Interviewer: A phenylalanine on a helix marks the binding site of our target, a putative pterin-4-alpha-carbinolamine dehydratase from Alphaproteobacteria. Its designed partner is a 69-residue minibinder.

The target sequence is: MIFSGKKCVPCDGGLLPLTKNEAESFMENIPGWDLSSDGDKISRRFEFNDFVASLEFVNCLGSLAEEEGHHPDISFGWGYARVEFITHAINGLHENDFIMAFKTNMLFKEG

The starting binder is: MDAEVRLSFDDSLPEPRATITNDRGEPWYILAADGTLTEADSDPREDPSDLELALAAARDFFARILRPR

The two are predicted to dock like this:
């Protein structure tokens, strides 16, 4: 429940990004996500049956991102969407990235 | 359809943008949230109908998600 019920907070560029070890410890809370080799971003690929399903997921994720004020980079096409989080202000990972990844997983589970 | 839509919220830009890529992952067109369409410097796809579908999806996303409901 480490991220359950948490909301994203504004992050200015004065903070150091999470260390790779800190990011790795958070990864257990977001199954299915990959941590980049540099430890500066997380990503997950989601699979769907067709383009409409991919688009619907992307639209729902977009609404969530607007509510939280923290946005992913999204690549999508027929039957797939790839979602990537990084906090650009610090060129690395922030707790917000993991909060969003957790909520994205919940969105995909239809929960 | 082989085209891919990449939605970017790059803070160096005045607004979000969508990049439509060809089947090799190369930029084909760039659509700004304000509707401005720019042809990117890459090899065009053979089938323009994939471009039309990708653009429609990107425009719909911007109209529904990034504007007041």
């Amino acid at each position: 429940m480490i991220f359950s019920g948490k909301k994203c907070v504004p992050c200015d560029g004065g903070l150091l990004p999470l260390t790779k070890n800190e990011a790795e410890s958070f990864m257990e809370n977001i199954p299915g996500w990959d941590l980049s080799s540099d430890g500066d971003k997380i990503s997950r690929r989601f699979e769907f049956n067709d383009f409409v399903a991919s688009l619907e997921f992307v639209n729902c994720l977009g609404s969530l991102a607007e509510e939280e004020g923290h946005h992913p980079d999204i690549s999508f096409g027929w039957g797939y969407a790839r979602v990537e989080f990084i906090t650009h202000a610090i060129n690395g990972l922030h707790e917000n990235d993991f909060i969003m990844a957790f909520k994205t997983n919940m969105l995909f589970k239809e929960g | 359809m082989d085209a891919e839509v990449r939605l970017s919220f790059d803070d160096s830009l005045p607004e979000p943008r969508a990049t439509i890529t060809n089947d090799r992952g190369e930029p084909w067109y760039i659509l700004a949230a304000d509707g401005t369409l720019t042809e990117a410097d890459s090899d065009p796809r053979e089938d323009p109908s994939d471009l039309e579908l990708a653009l429609a999806a990107a425009r719909d996303f911007f109209a529904r998600i990034l504007r007041p409901r």

How do the two fit together?

Designer: All structures and binding effects here are model predictions, and experiments might show something different. That phenylalanine is target F51, met by binder M1, L53 and A57. The binder's first strand pairs with a target strand through backbone hydrogen bonds to I74 and F76, while its helix lies along the target helix bearing V58, N59 and G62. Each variant is compared with the baseline, the best design so far.

Interviewer: What does V5I do, in the binder's first strand?

Designer: Predicted affinity is about the same, so the baseline stays. V5 rests against target F76 and shares a backbone hydrogen bond with it. Isoleucine keeps both interactions and also reaches target F51, without a clear benefit.

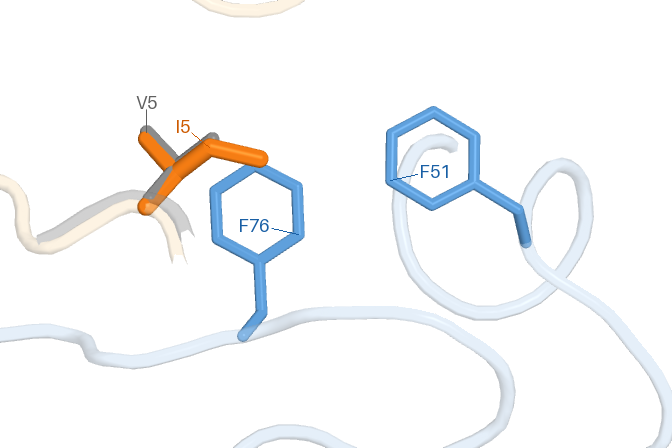
V5I beside target F51 and F76, with the old side chain gray, the new one orange and target residues blue. Here and below, any dashes link polar atoms that lie close in one sampled model; a bond that most other predictions lack is treated as absent in the text.

Interviewer: And L53I, in the binder's helix?

Designer: It is predicted to bind about as well, and is not kept. Leucine and isoleucine are hydrophobic isomers, and either one lies against target F51.

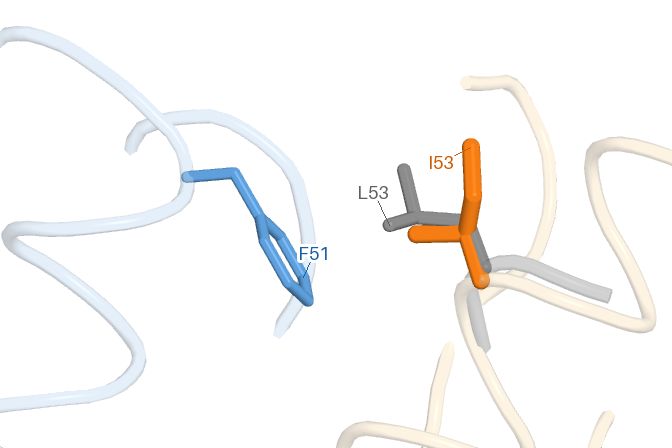
L53I with target F51.

Interviewer: What about L7F, in the first strand?

Designer: Predicted binding is essentially unchanged, and L7 stays. Leucine touches target I74 and F76, with a backbone hydrogen bond to I74. Phenylalanine preserves all that and extends to target V58, so there seems to be room for a ring but no need for one.

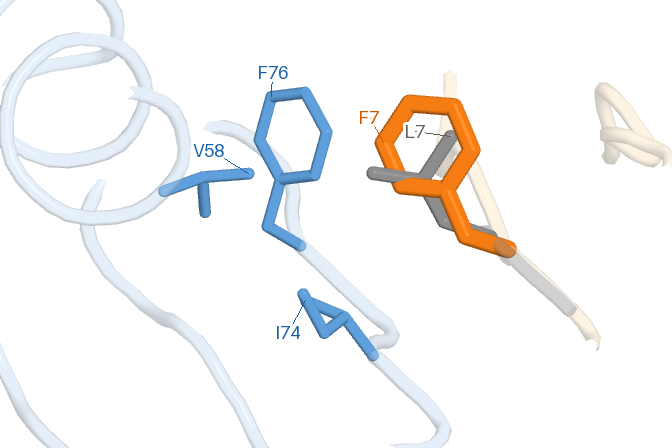
L7F among target V58, I74 and F76.

Interviewer: How does E4N+F61Q+I65T fare, spanning strand and helix?

Designer: It is predicted to bind far worse. In the baseline, E4 lies against target S75 and Y80 and hydrogen-bonds to Y80. F61 covers target V58, N59 and G62, and I65 joins it over N59 and G62. The variant cannot be placed reliably. Smaller, polar side chains probably cover that helix poorly, but the blame cannot be assigned to any one replacement.

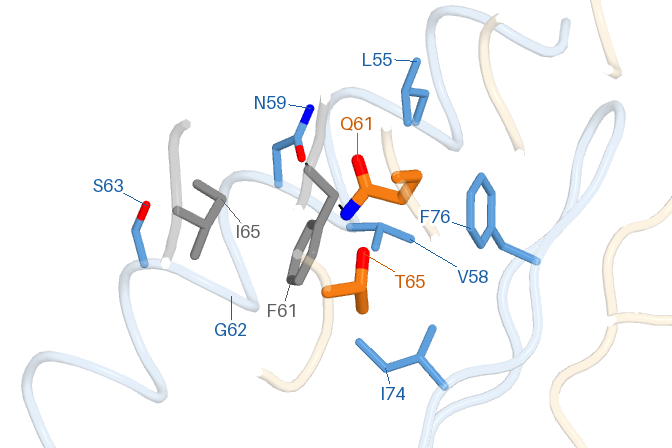
F61Q and I65T with target residues including V58, N59 and G62.

Interviewer: What happens with F61L alone?

Designer: Predicted affinity is lower. Target G62 has no side chain, leaving a flat patch that a ring can cover. Leucine is still hydrophobic but may be the wrong shape, though its contacts are too uncertain to confirm that.

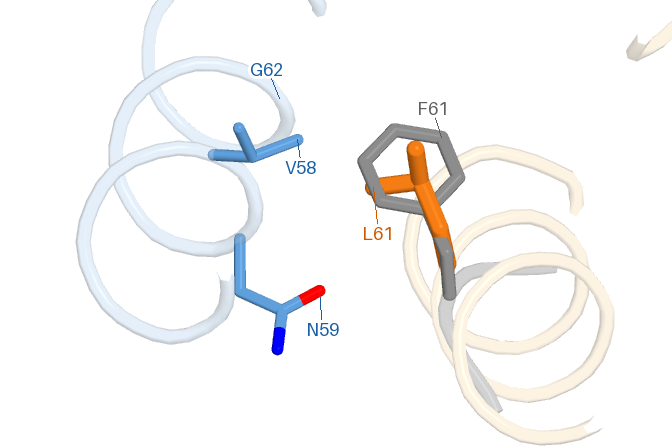
F61L opposite target V58, N59 and G62.

Interviewer: And F9T, in the loop after the first strand?

Designer: That replacement is predicted to impair binding. F9 leans on target H71, and a short, polar threonine may offer the histidine ring too little surface. There is no dependable structure of the variant to check against.

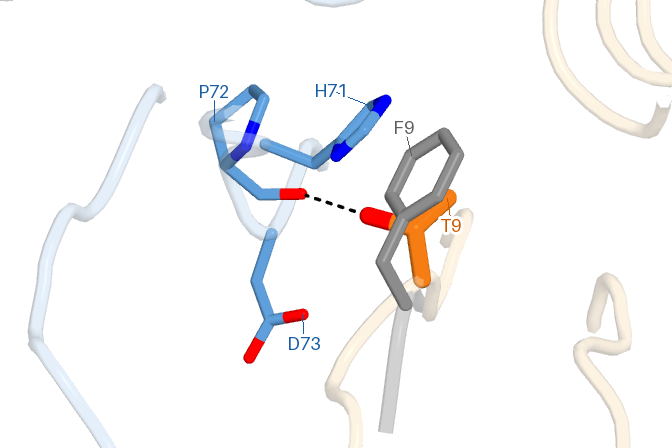
F9T near target H71, P72 and D73.

Interviewer: Back on the strand, what does L7K do?

Designer: By the model, this variant is far less likely to bind. Its position on the target is unresolved, but lysine would bring a charge to where leucine meets target I74 and F76. Burying a charge among hydrophobic groups is usually costly.

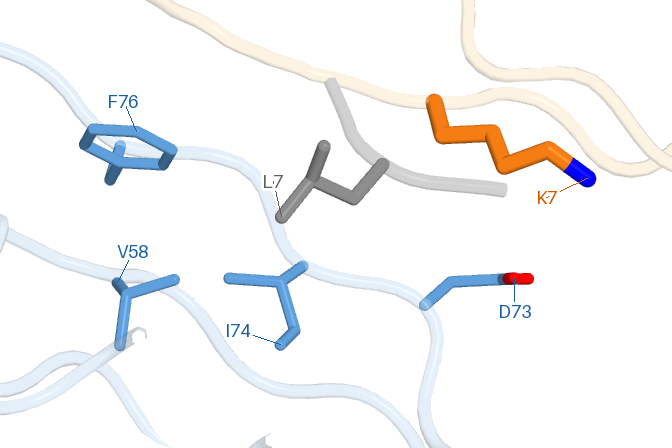
L7K laid onto the earlier design's pose, with target V58, D73, I74 and F76.

Interviewer: And L7W?

Designer: Predicted affinity is far lower, and no trustworthy arrangement emerges. Since phenylalanine is tolerated here, the likely trouble is size: tryptophan's double ring may not fit among target V58, I74 and F76 while the strands stay paired.

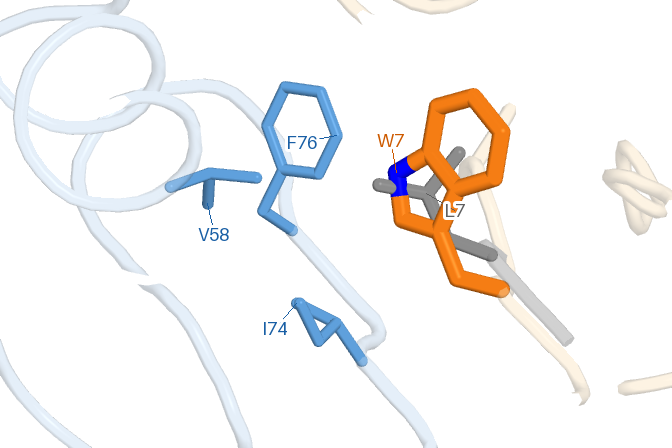
L7W with target V58, I74 and F76.

Interviewer: What about E4A, earlier in that strand?

Designer: It is predicted to bind worse. Alanine cannot make glutamate's side-chain hydrogen bond to target Y80, and offers less surface to Y80 and S75. Those losses are a plausible cause, although the variant's own contacts are uncertain.

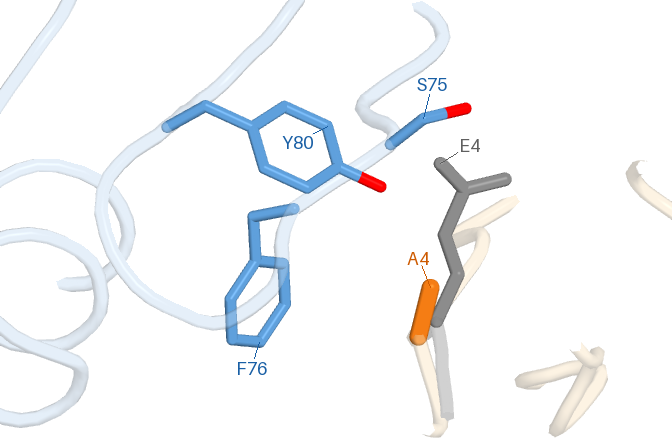
E4A beside target S75, F76 and Y80.

Interviewer: How does V5L+R6H+R69K compare, changing the strand and the chain's end?

Designer: Together they are predicted to impair binding. In the baseline, V5 meets target F76 and R6 meets target S75, while R69 has no lasting contact. That points toward the strand replacements, but neither is isolated and the complex is not reliably modelled.

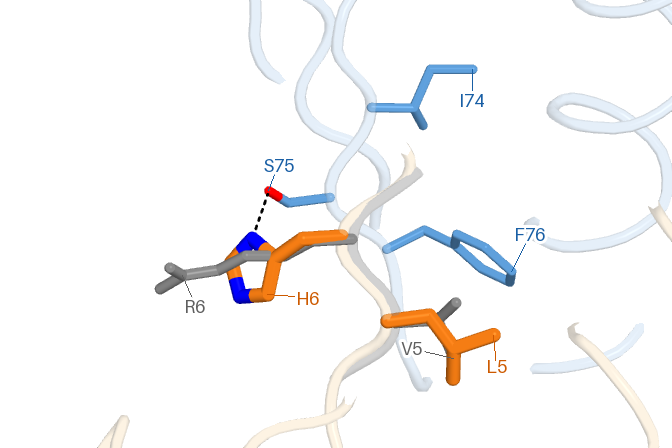
V5L and R6H along target I74, S75 and F76.

Interviewer: What does L7T give?

Designer: Lower predicted affinity. Threonine generally suits strands, but it is shorter and more polar than leucine and probably underfills the space at target I74 and F76. Where it would actually sit is unclear.

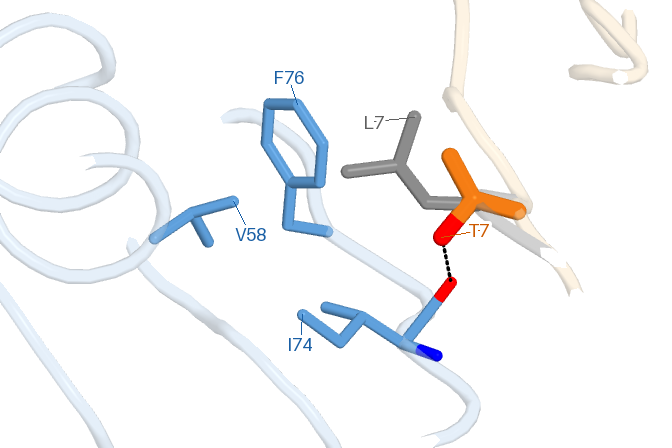
L7T facing target V58, I74 and F76.

Interviewer: And F61Y, on the helix?

Designer: It is about as likely to bind, by the model, so F61 stays. Tyrosine keeps target V58 and G62 but gives up N59, while binder M1 picks up target W78. Set beside F61L, this suggests that the aromatic ring is what matters.

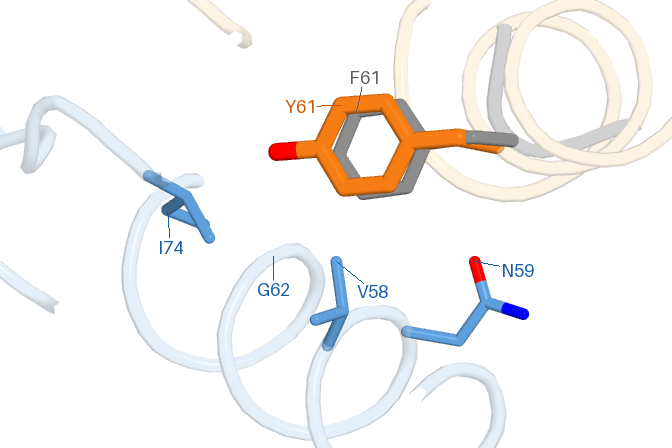
F61Y with target V58, N59, G62 and I74.

Interviewer: What about F9H in the loop?

Designer: This variant is predicted to bind worse, and has no settled placement. Histidine keeps a ring but is smaller and more polar than phenylalanine. As with threonine, the contact with target H71 may suffer from reduced hydrophobic surface.

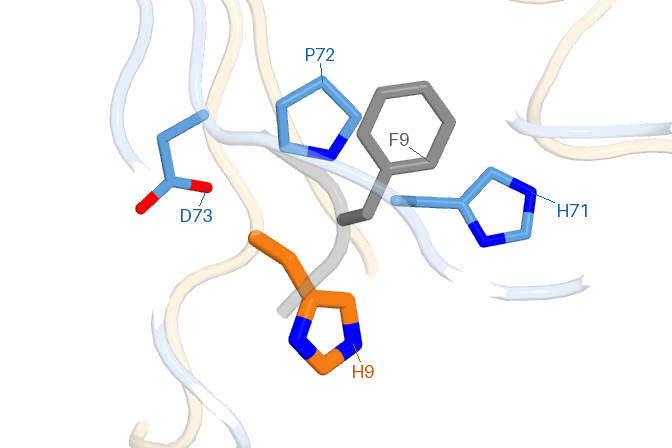
F9H next to target H71, P72 and D73.

Interviewer: What does A3F do, just before the first strand?

Designer: It is predicted to improve binding and becomes the baseline. Alanine only grazes target G77, whereas phenylalanine settles against target F51, plausibly burying more of that ring. Elsewhere, binder M1 gains contact with target W78, and binder R6 forms a salt bridge with target D73 and a hydrogen bond to S75. Some of the benefit may therefore be indirect.

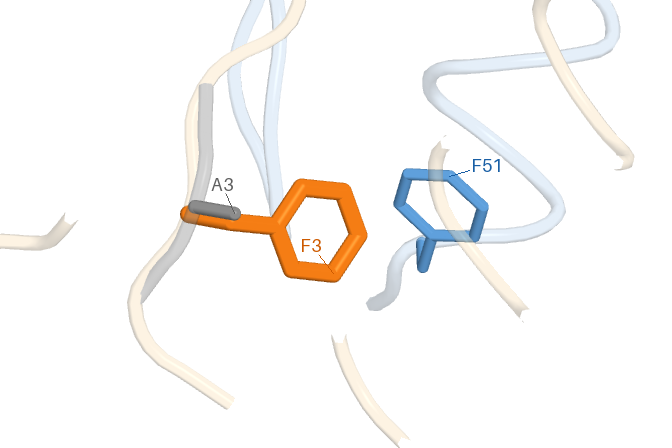
A3F with target F51.

Interviewer: On that baseline, how does F9L do?

Designer: Predicted affinity is higher, and L9 is carried forward. In this background both residues touch target H71 and make a backbone hydrogen bond to target D73, so the local contacts do not explain the gain. Binder R67 does add a backbone hydrogen bond to target E66. Taken with threonine and histidine, leucine suggests that this position needs hydrophobicity more than a ring.

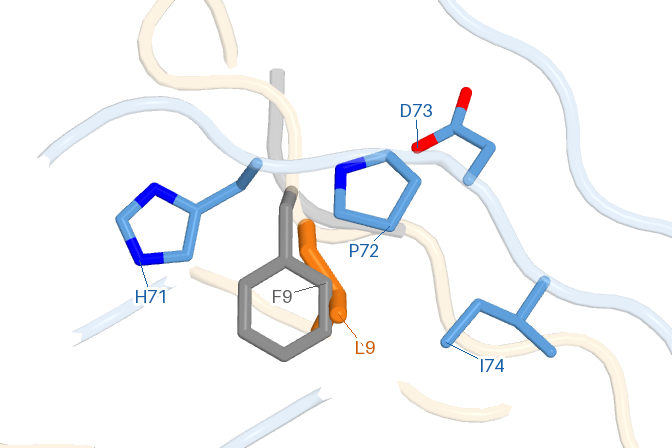
F9L near target H71, P72, D73 and I74.

Interviewer: And V5I+T21S+L53I, which includes the second strand?

Designer: The combination is predicted to bind better, and all three enter the baseline. I5 adds target F51 while keeping its hold on F76, and I53 meets F51 as leucine does. Neither threonine nor serine at binder position 21 steadily touches the target. V5I and L53I are each neutral in the starting design, so the gain could come from their pairing, from S21, or from the background that now includes F3 and L9.

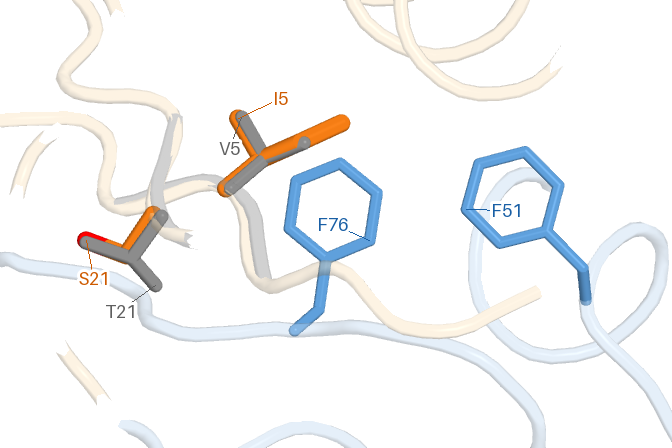
V5I and T21S, with target F51 and F76.

Interviewer: What happens with L7D+I53W+R69Q?

Designer: Predicted affinity is far lower, with no reliable complex, so the baseline stands. Aspartate would put a charge against target I74 and F76, recalling L7K, and tryptophan might crowd target F51. R69 only brushes target E66 and H71. L7D is a reasonable suspect, but the effects cannot be separated.

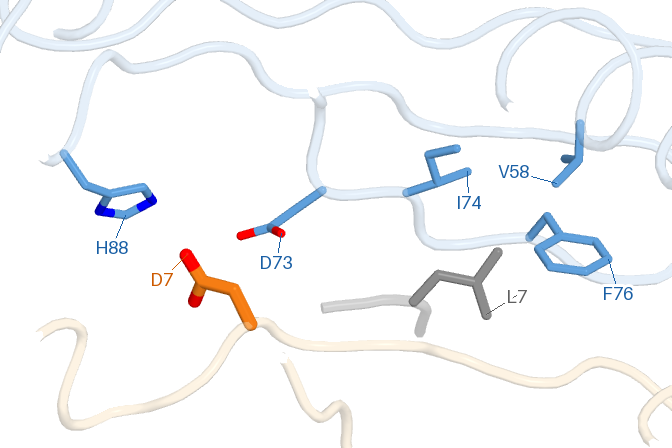
L7D laid onto the earlier design's pose, with target V58, D73, I74, F76 and H88.

Interviewer: And E46P, in a loop ahead of the helix?

Designer: By the model it is more likely to bind, and it is kept. Neither residue has a persistent target contact, and binder R6 loses its hydrogen bond to target S75, so contacts do not account for the result. Proline may stiffen the loop in a useful shape, but that is conjecture.

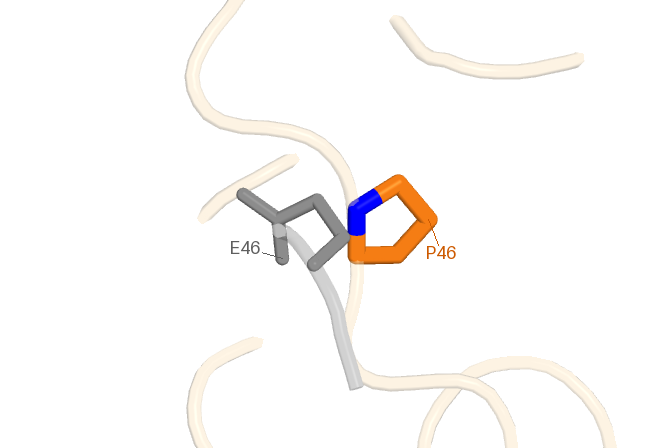
E46P, with no target residue close enough to be drawn.

Interviewer: Which design comes out best overall?

Designer: The one carrying A3F+V5I+F9L+T21S+E46P+L53I. It is predicted to bind far better than the start, and its interface is modelled with confidence.

Its sequence is: MDFEIRLSLDDSLPEPRATISNDRGEPWYILAADGTLTEADSDPRPDPSDLEIALAAARDFFARILRPR

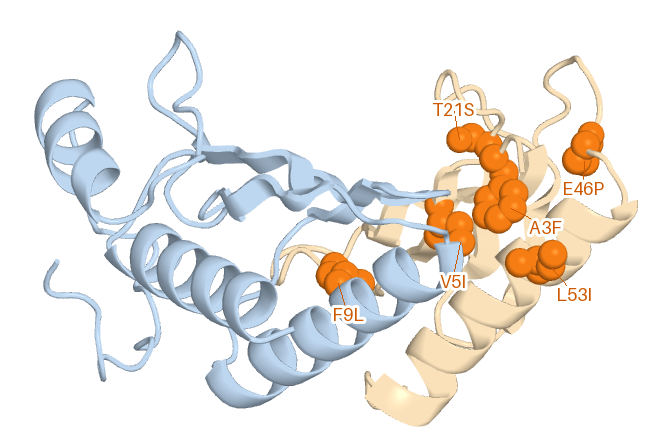
The whole final complex, with the target pale blue, the binder pale orange and side chains that differ from the start as orange spheres.

Interviewer: So what does this target want from a binder?

Designer: The predictions favor a paired strand flanked by well-fitted hydrophobic side chains. Binder positions 5 and 7 make the backbone hydrogen bonds to target F76 and I74, and position 7 suits leucine or phenylalanine. Around target F51, they favor phenylalanine at binder position 3, within a cluster that includes M1, I5, I53 and A57.

Over target V58 and G62, binder position 61 does best with an aromatic ring, with I65 alongside. At target H71, leucine is the best residue tried at binder position 9. Polar contacts complete the modelled interface: binder E4 hydrogen-bonds to target Y80 and appears worth keeping, while binder D10 and D11 bond to target H88 and H71, though no variant tests those two.

The predictions argue against charge, a small polar side chain or tryptophan's bulk at binder position 7, polar residues at 9, trimming E4 to alanine, and giving up the ring at 61.